The target is an Imm33-like domain-containing protein from Pseudomonadota.

Target sequence: MNINEIQANICLKFGSDLCEIDPNGKIGIALASLNLSPIYGVRVKPENGTEGWYIWAGERSDEHDFFQPVHAAHIIDLLPEAAPYLALEPGYKFIIDRDGYEDVWRDEEGGVLSNNKDLN

Starting minibinder sequence: MLLEILEELKKDQTIKNQFKAYKKVMNEFGVPPGRKDFRLTIRRAFEESEGRMRAEDILKAFLEYVREALQ

A model of the two together, with the target as the first chain:
Amino acid sequence: MNINEIQANICLKFGSDLCEIDPNGKIGIALASLNLSPIYGVRVKPENGTEGWYIWAGERSDEHDFFQPVHAAHIIDLLPEAAPYLALEPGYKFIIDRDGYEDVWRDEEGGVLSNNKDLN
Amino acid sequence: MLLEILEELKKDQTIKNQFKAYKKVMNEFGVPPGRKDFRLTIRRAFEESEGRMRAEDILKAFLEYVREALQ
């Protein structure tokens, strides 16, 4: 199964339109964090050659150089665990790890956090 | 057993794997990792911190979840 099919399946699973990333577009990635867990991702509105993704693992830092711009084509090699989620439309967020943890949601639900419990 | 698990949690609140201690405890008590109510607790902590999850925040959320699961 190729990455495009995997990304489409993730979008279907989590109710997202398929918003394909431009391989030459840029994402923000915390390169020093890639061996850490969990892995966090947030997609904001794409602007000025960016695809809107910010991806890091472990503790987030406010240091000026924590996120580095990276062409999206390199993510499959740098952090393959995140690649399936990159076609989620702007407003989506994920928390994943390498042992099966997966939570994916979007801002329109999270403007105000819901207190309703879903079925397990 | 619980004291030993809590000592392991304190040793494992490292920057490398914020979930390590939580998963160890869940496995010991047979609680499935990633249950929906735990995911929602972690999601809420993420949103409240605006994505600035410290190891302390994960540990706090995890300890609250474990306490509820053991009731």
């Amino acid at each position: 199964m190729n990455i495009n099919e995997i990304q489409a399946n993730i979008c279907l699973k989590f109710g997202s339109d398929l918003c394909e990333i431009d391989p030459n577009g840029k994402i923000g990635i915390a390169l020093a964090s890639l061996n850490l867990s969990p892995i966090y991702g947030v997609r904001v509105k794409p602007e000025n050659g960016t695809e809107g993704w910010y991806i890091w693992a472990g503790e987030r830092s406010d240091e000026h150089d924590f996120f580095q711009p990276v062409h999206a084509a390199h993510i499959i090699d740098l952090l393959p665990e995140a690649a399936p989620y990159l076609a989620l439309e702007p407003g989506y967020k994920f928390i994943i790890d390498r042992d099966g943890y997966e939570d994916v949601w979007r801002d329109e639900e999270g403007g105000v956090l819901s207190n309703n419990k879903d079925l397990n | 057993m619980l004291l030993e698990i809590l000592e392991e949690l304190k040793k494992d609140q490292t920057i490398k794997n914020q979930f390590k201690a939580y998963k160890k405890v869940m496995n010991e008590f047979g609680v499935p990792p990633g249950r929906k109510d735990f995911r929602l607790t972690i999601r809420r902590a993420f949103e409240e911190s605006e994505g600035r999850m410290r190891a302390e925040d994960i540990l706090k959320a995890f300890l609250e979840y474990v306490r509820e699961a053991l009731q």

Every structure and effect described here is computed, coming from a model's assessment of the predicted interface and not from any measurement.

## Step 1: Q18R/F46M

The double mutation Q18R/F46M ranks far worse than the starting design, and the calculation cannot place the variant on the target with confidence. In the starting binder, Q18 on helix 2 only grazes the target's S37, P38 and E59. F46 on helix 3 is much more involved, resting against a largely aromatic, nonpolar patch formed by the target's Y40, V42, W56, I95 and W105.

Methionine is also hydrophobic, but its flexible chain lacks the broad, flat face of a phenyl ring. Poorer packing on this patch is a plausible cause, although the arginine arrives at the same time and may contribute. The starting design remains the running best.

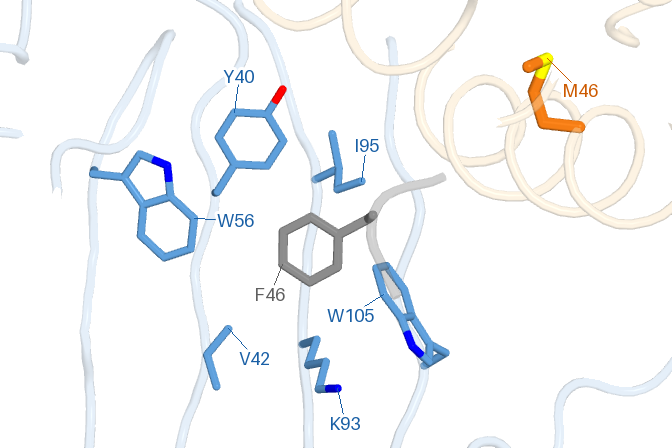
F46M, with the variant laid onto the earlier pose, is shown with the old side chain in gray, the new one in orange, and target residues including Y40, V42, W56 and W105 in blue. Dashes in these pictures mark polar contacts in a single prediction; the text counts only contacts that most of the models share.

## Step 2: Q13L/Q18R

With Q13L/Q18R, the modelled interface deteriorates sharply, again leaving no reliable pose. The binder's Q13 lies in a loop and has no lasting contact with the target, while Q18 is at the edge of the interface, so neither mutation removes an obvious anchor.

Q18R has now appeared in two large losses. A long, charged side chain may fit badly at that edge, but it has a companion mutation each time, and the contacts do not settle the cause. Neither mutation is kept.

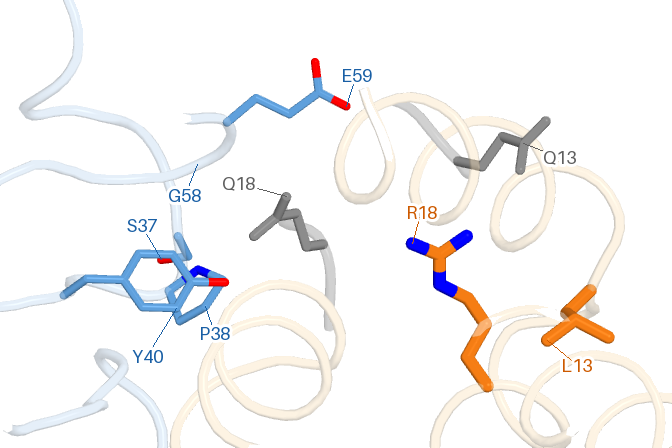
Q13L and Q18R are laid onto the earlier pose, near the target's S37, P38, Y40, G58 and E59.

## Step 3: Q13T

Q13T comes out ahead in the prediction. Like the glutamine it replaces, the binder's T13 makes no steady contact with the target, so direct contacts do not explain the gain.

The binder does settle into a different pose. Threonine is short, polar and branched close to the backbone, and it may favor a loop shape that seats the neighboring helix better, though this is only an inference. The Q13T variant becomes the running best.

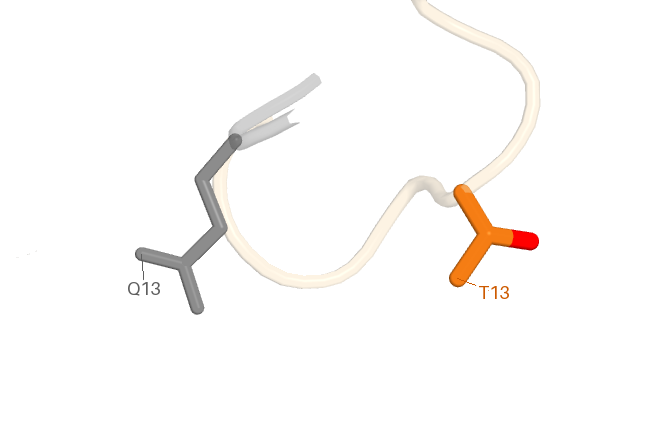
Q13T is shown with the old binder laid onto the new pose, with no target residue near enough to be drawn.

## Step 4: R39V/E47R

The predicted effect of R39V/E47R is strongly negative. Both positions are on the binder's helix 3. R39 lies against the target's Y101 and D103, and the much shorter valine loses touch with both. E47 forms a salt bridge with the target's K93 and a hydrogen bond with W105. Arginine in its place still packs on W105 but pairs with the acidic D103 instead.

The pose moves, and the binder's E50 and G51 pick up polar contacts with the target, at W56 for E50 and at R60 for both. Meanwhile, the binder's F38, R43 and F46 lose their packing on the target's Y101, W105 and Y40, respectively. The new polar contacts apparently do not make up for a loosened helix 3. The running best still carries only Q13T.

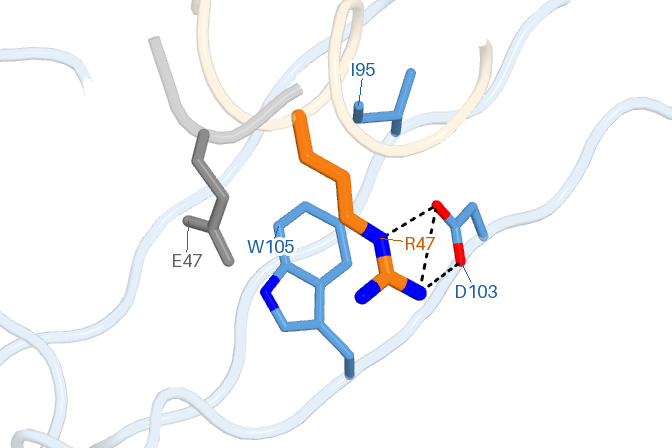
E47R is shown beside the target's I95, D103 and W105, with the old binder laid onto the new pose.

## Step 5: R43Q

On its own, R43Q falls far behind the running best, with no dependable placement on the target. The binder's R43, on helix 3, does two jobs: its charged tip forms a salt bridge with the target's D103, and its side chain packs against W105.

Glutamine can form hydrogen bonds, but it is shorter and uncharged. Because this is a single mutation, the loss belongs to position 43, and it suggests that an acid beside an aromatic ring calls for arginine's combination of reach and positive charge. R43 stays.

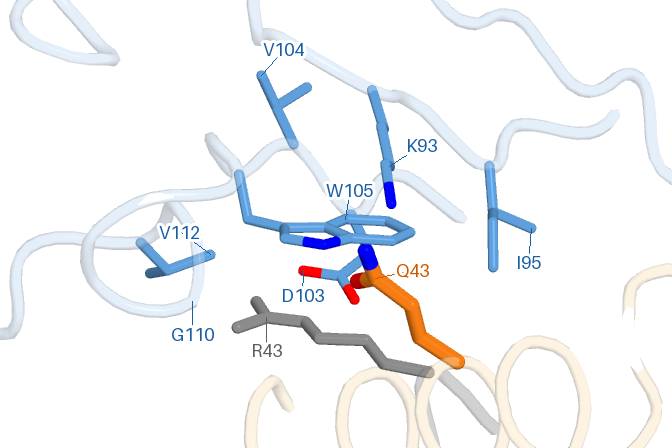
R43Q is laid onto the earlier pose, among target residues including K93, I95, D103 and W105.

## Step 6: I42M/R54A

The calculation strongly favors I42M/R54A. On the binder's helix 3, I42 packs against the target's Y101, whereas M42 only brushes I95. In the loop after that helix, A54 rests on the target's E59, as R54 did. Neither new side chain adds an obvious interaction.

The wider change is a shift in pose. The binder's T13 now forms a hydrogen bond to the backbone of the target's S37, and the binder's I15 packs on P38 and makes a backbone hydrogen bond to D97. In exchange, the binder's F19 leaves P38 and Y101, and its K23 gives up a salt bridge with D97.

Trading a branched side chain for a flexible one, or a bulky one for a small one, may allow this new seating, but the two contributions cannot be separated. Both mutations are carried forward, making Q13T/I42M/R54A the running best.

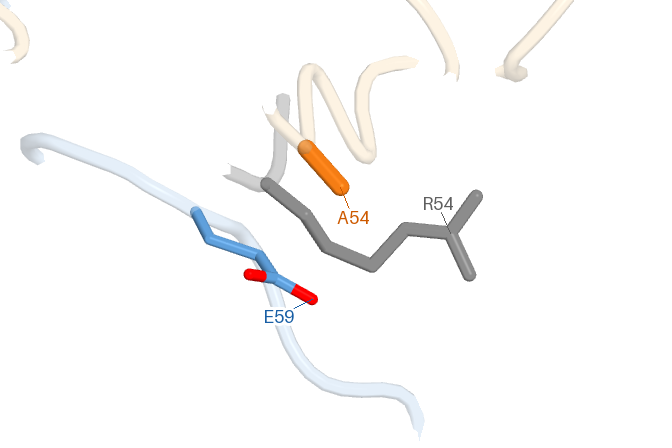
R54A is shown next to the target's E59.

## Step 7: R39K/E50F

R39K/E50F is heavily disfavored, and the model finds no convincing pose for it. In the running best, the binder's R39 packs on the target's Y101 and D103 and donates a hydrogen bond to the backbone of E102. The binder's loop residue E50 has a backbone hydrogen bond to the target's R60.

Lysine preserves the charge at position 39 but not arginine's flat, hydrogen-bonding head. Phenylalanine puts a large nonpolar ring into a polar loop. Either could disturb the fit, and both are dropped.

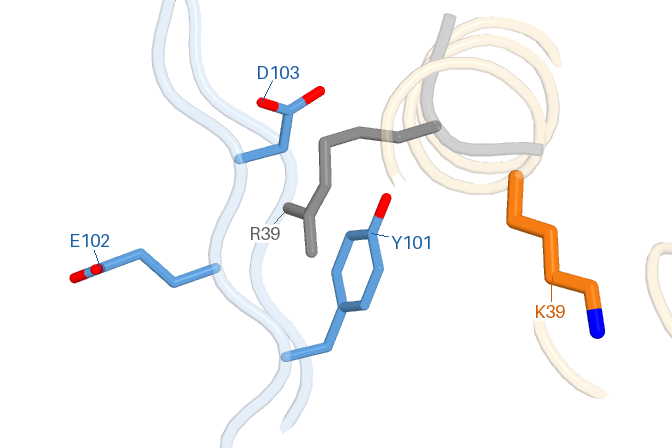
R39K is laid onto the earlier pose beside the target's Y101, E102 and D103.

## Step 8: F46Q

The single mutation F46Q ranks worse than the running best. In the current pose, the binder's F46 packs against the target's Y40, V42, W56, K93 and W105. Glutamine keeps the contact with W105 and forms a hydrogen bond to K93, but it leaves the rest of the patch.

Other contacts suffer too: the binder's E47 loses its packing and salt bridge with K93, and I15 loses its backbone hydrogen bond to the target's D97. A new hydrogen bond seems a poor exchange for an aromatic ring covering a nonpolar surface, and F46 is retained.

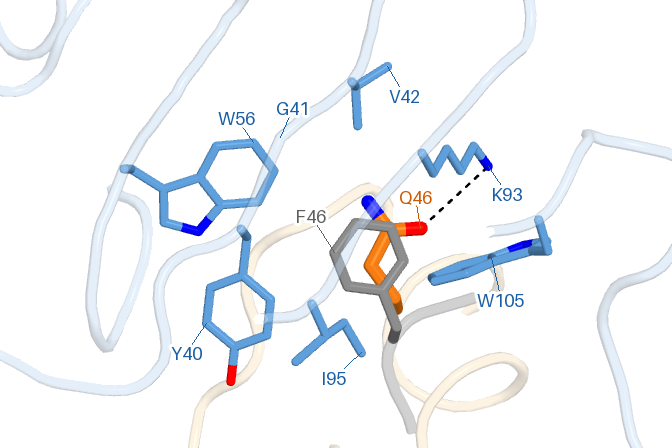
F46Q is shown with target residues including Y40, V42, W56, K93 and W105.

## Step 9: F38V/R44F

The F38V/R44F variant comes out far behind in the prediction. On the binder's helix 3, F38 packs on the target's Y101, a contact that valine does not maintain. The binder's F19 returns to Y101 without rescuing the design. Position 44 has no steady target contact as either arginine or phenylalanine.

The missing ring at position 38 is the visible change, but either mutation might also affect how the binder's own helices hold together. The running best is unchanged.

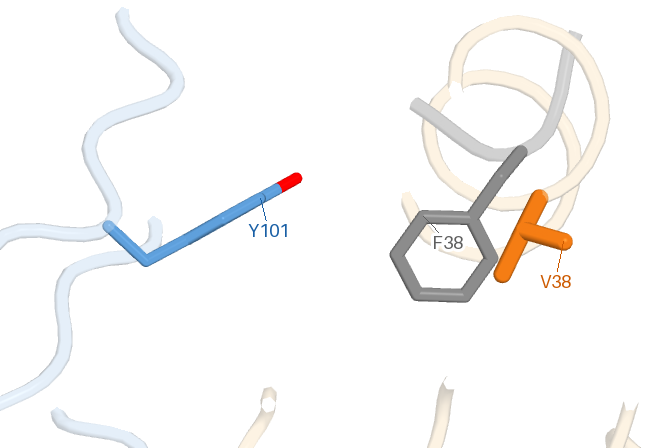
F38V is shown beside the target's Y101.

## Step 10: E47R

Tried alone, E47R leaves the ranking essentially unchanged. The binder's E47 packs on the target's K93, forms a salt bridge with it and hydrogen-bonds to W105, but it also sits near the like-charged D107. R47 has no persistent target contact. The binder's R43 also stops packing on D103, and F46 on V42.

Relief from the repulsion with D107 may offset these losses. The result hints that R39V mattered in step 4, although that variant had a different background and pose. With no gain, E47R is not adopted.

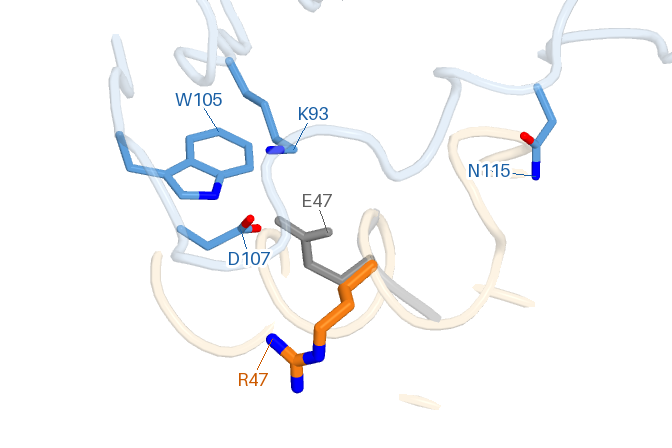
E47R is shown near the target's K93, W105, D107 and N115.

## Step 11: R43L/R52G

R43L/R52G has a large negative effect in the prediction. Leucine at binder position 43 still packs on the target's W105, but both the packing and the salt bridge with D103 disappear. In the binder's loop, G52 keeps the backbone-to-backbone hydrogen bond that R52 made with the target's R60. The pose shifts, and the binder's I15 loses its hydrogen bond to D97.

Taken with R43Q, this points to the missing arginine at position 43, though glycine could also loosen the loop. Neither mutation is carried forward.

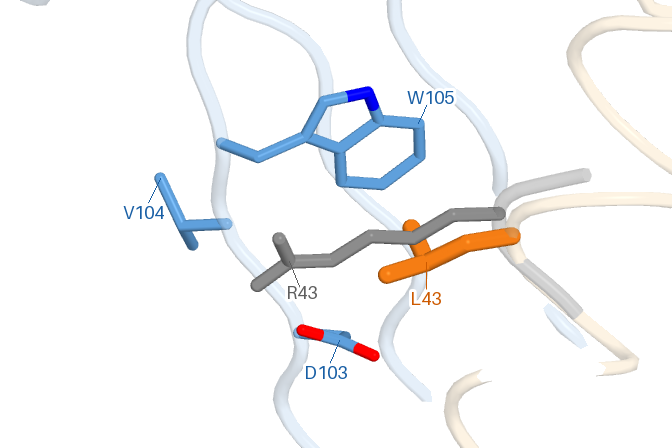
R43L is shown with the target's D103, V104 and W105.

## Step 12: E50G

The calculation is about indifferent to E50G. Binder position 50 reaches the target's R60 through a backbone hydrogen bond, which glycine makes as well, so the glutamate side chain appears dispensable.

The binder's F38 also loses contact with the target's Y101 at no evident cost, a reason not to blame step 9 on that contact alone. The running best keeps E50.

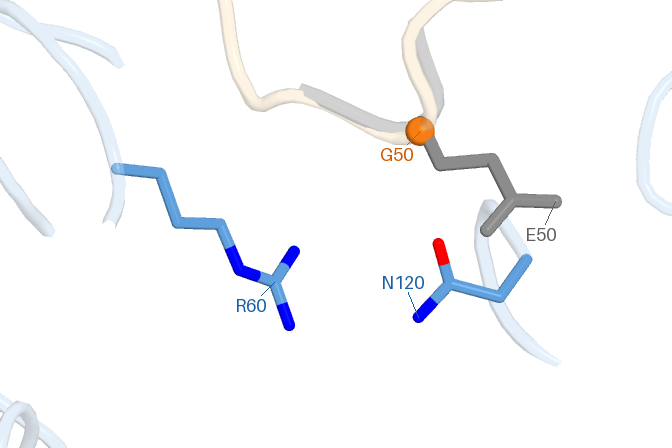
E50G is shown near the target's R60 and N120.

## Step 13: E48Q/M53F

E48Q/M53F ranks about level with the running best. Position 48 on the binder's helix 3 makes no steady target contact before or after. In the loop, F53 packs on the target's Y40 as M53 did, consistent with a site that accepts different large hydrophobic side chains.

The binder's F46 gains contact with the target's I95, while R43 loses its packing on D103, and E47 loses its packing on K93 and its hydrogen bond to W105. These changes bring no net benefit, and the pair is set aside.

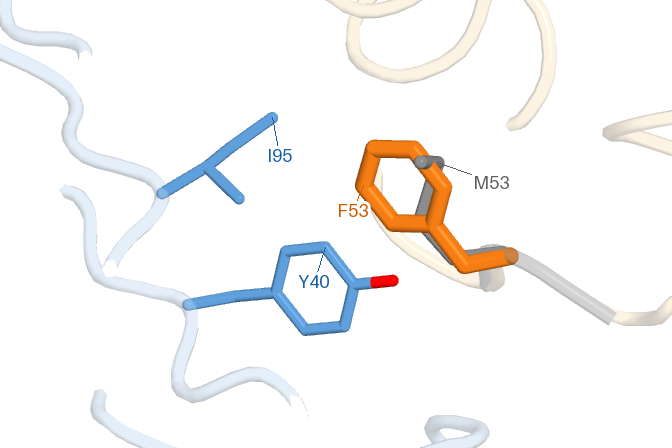
M53F is shown with the target's Y40 and I95.

## Step 14: R39T/E50Q

With R39T/E50Q, the modelled interface holds roughly steady. The binder's T39 gives up arginine's hydrogen bond to the backbone of the target's E102, but it forms one with Y101 and still packs on D103. Q50 preserves the backbone hydrogen bond to the target's R60.

Position 39 therefore does not strictly need a positive charge. Threonine resembles valine in shape, and its hydroxyl may be why it stays engaged where valine did not, though the backgrounds differ. The running best stands.

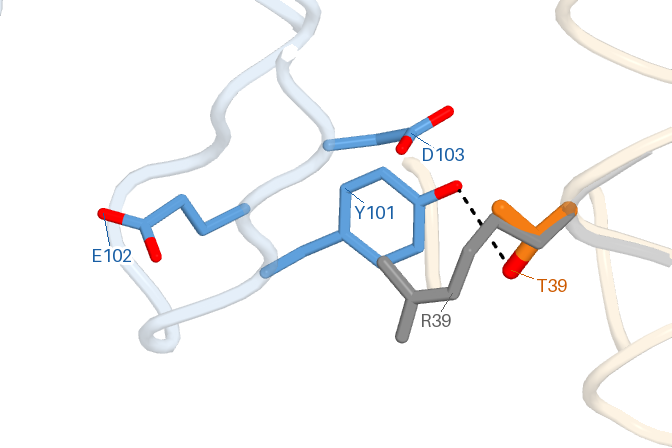
R39T is shown beside the target's Y101, E102 and D103.

## Step 15: R43F/E47W

R43F/E47W ranks much worse, and its position on the target becomes uncertain. The mutations remove the salt bridges from the binder's R43 to the target's D103 and from the binder's E47 to the target's K93.

Aromatic rings might seem good partners for the nearby W105, but they cannot pair with those charges and may crowd the same face of the helix. Since E47 can be replaced with little effect, losing R43 is the likelier cause, with tryptophan's bulk possibly adding to it. Both mutations are discarded.

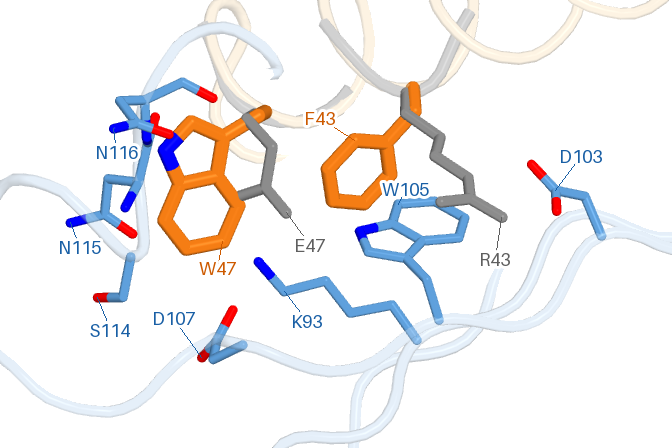
R43F and E47W are laid onto the earlier pose, among target residues including K93, D103, W105 and D107.

## Step 16: R39H/M53E

The prediction puts R39H/M53E far behind, without a trustworthy pose. Histidine at binder position 39 may be unable to reproduce either arginine's or threonine's contacts around the target's Y101 and D103. Glutamate at binder position 53 places a charge where methionine and phenylalanine both pack against the target's Y40. Either is a reasonable explanation, and the running best is kept.

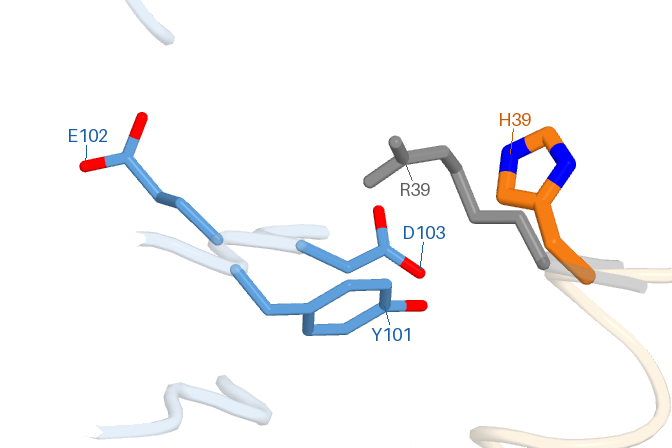
R39H is laid onto the earlier pose near the target's Y101, E102 and D103.

## The resulting design and what the target favors

The best design overall is Q13T/I42M/R54A, which ranks far better than the start and has a confidently predicted interface.

Final sequence: MLLEILEELKKDTTIKNQFKAYKKVMNEFGVPPGRKDFRLTMRRAFEESEGRMAAEDILKAFLEYVREALQ

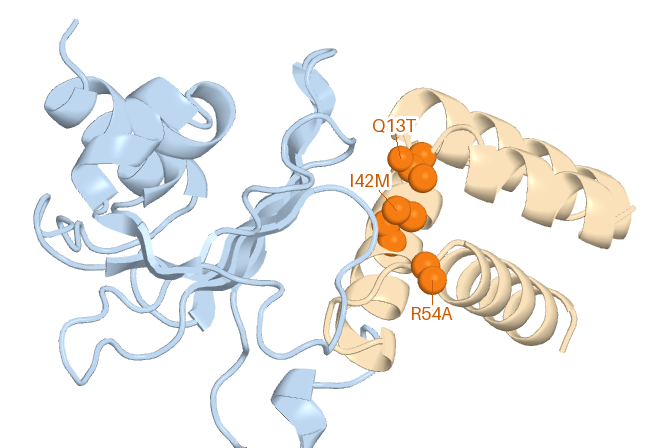
The whole final complex shows the target in pale blue, the binder in pale orange, and the side chains that differ from the start as orange spheres.

The predictions favor a binder that lays helix 3 across the target's strands, with arginine at position 43 to meet D103 and W105, and phenylalanine at position 46 to cover the patch around Y40, V42 and W56. Single mutations support both choices. Binder position 39 accepts arginine or threonine, each able to hydrogen-bond near the target's Y101, while variants carrying valine, lysine or histidine there fare badly alongside other mutations. The binder's F38 is safest left in place, whereas E47 is replaceable despite its salt bridge.

At one edge, the favored pose has the binder's T13 and I15 engaging the target's S37, P38 and D97. At the other, the binder's loop from 50 to 52 holds the target's W56 and R60 through backbone hydrogen bonds, with glutamate, glycine or glutamine tolerated at 50 and a large hydrophobic residue at 53 against Y40. M42 and A54 are best kept as a pair, since their predicted benefit is seen only together.

The calculations argue most clearly against replacing the binder's R43 or making position 46 polar. Arginine at 18, phenylalanine at 50 and glutamate at 53 also deserve caution, though each is disfavored only in combination with another mutation.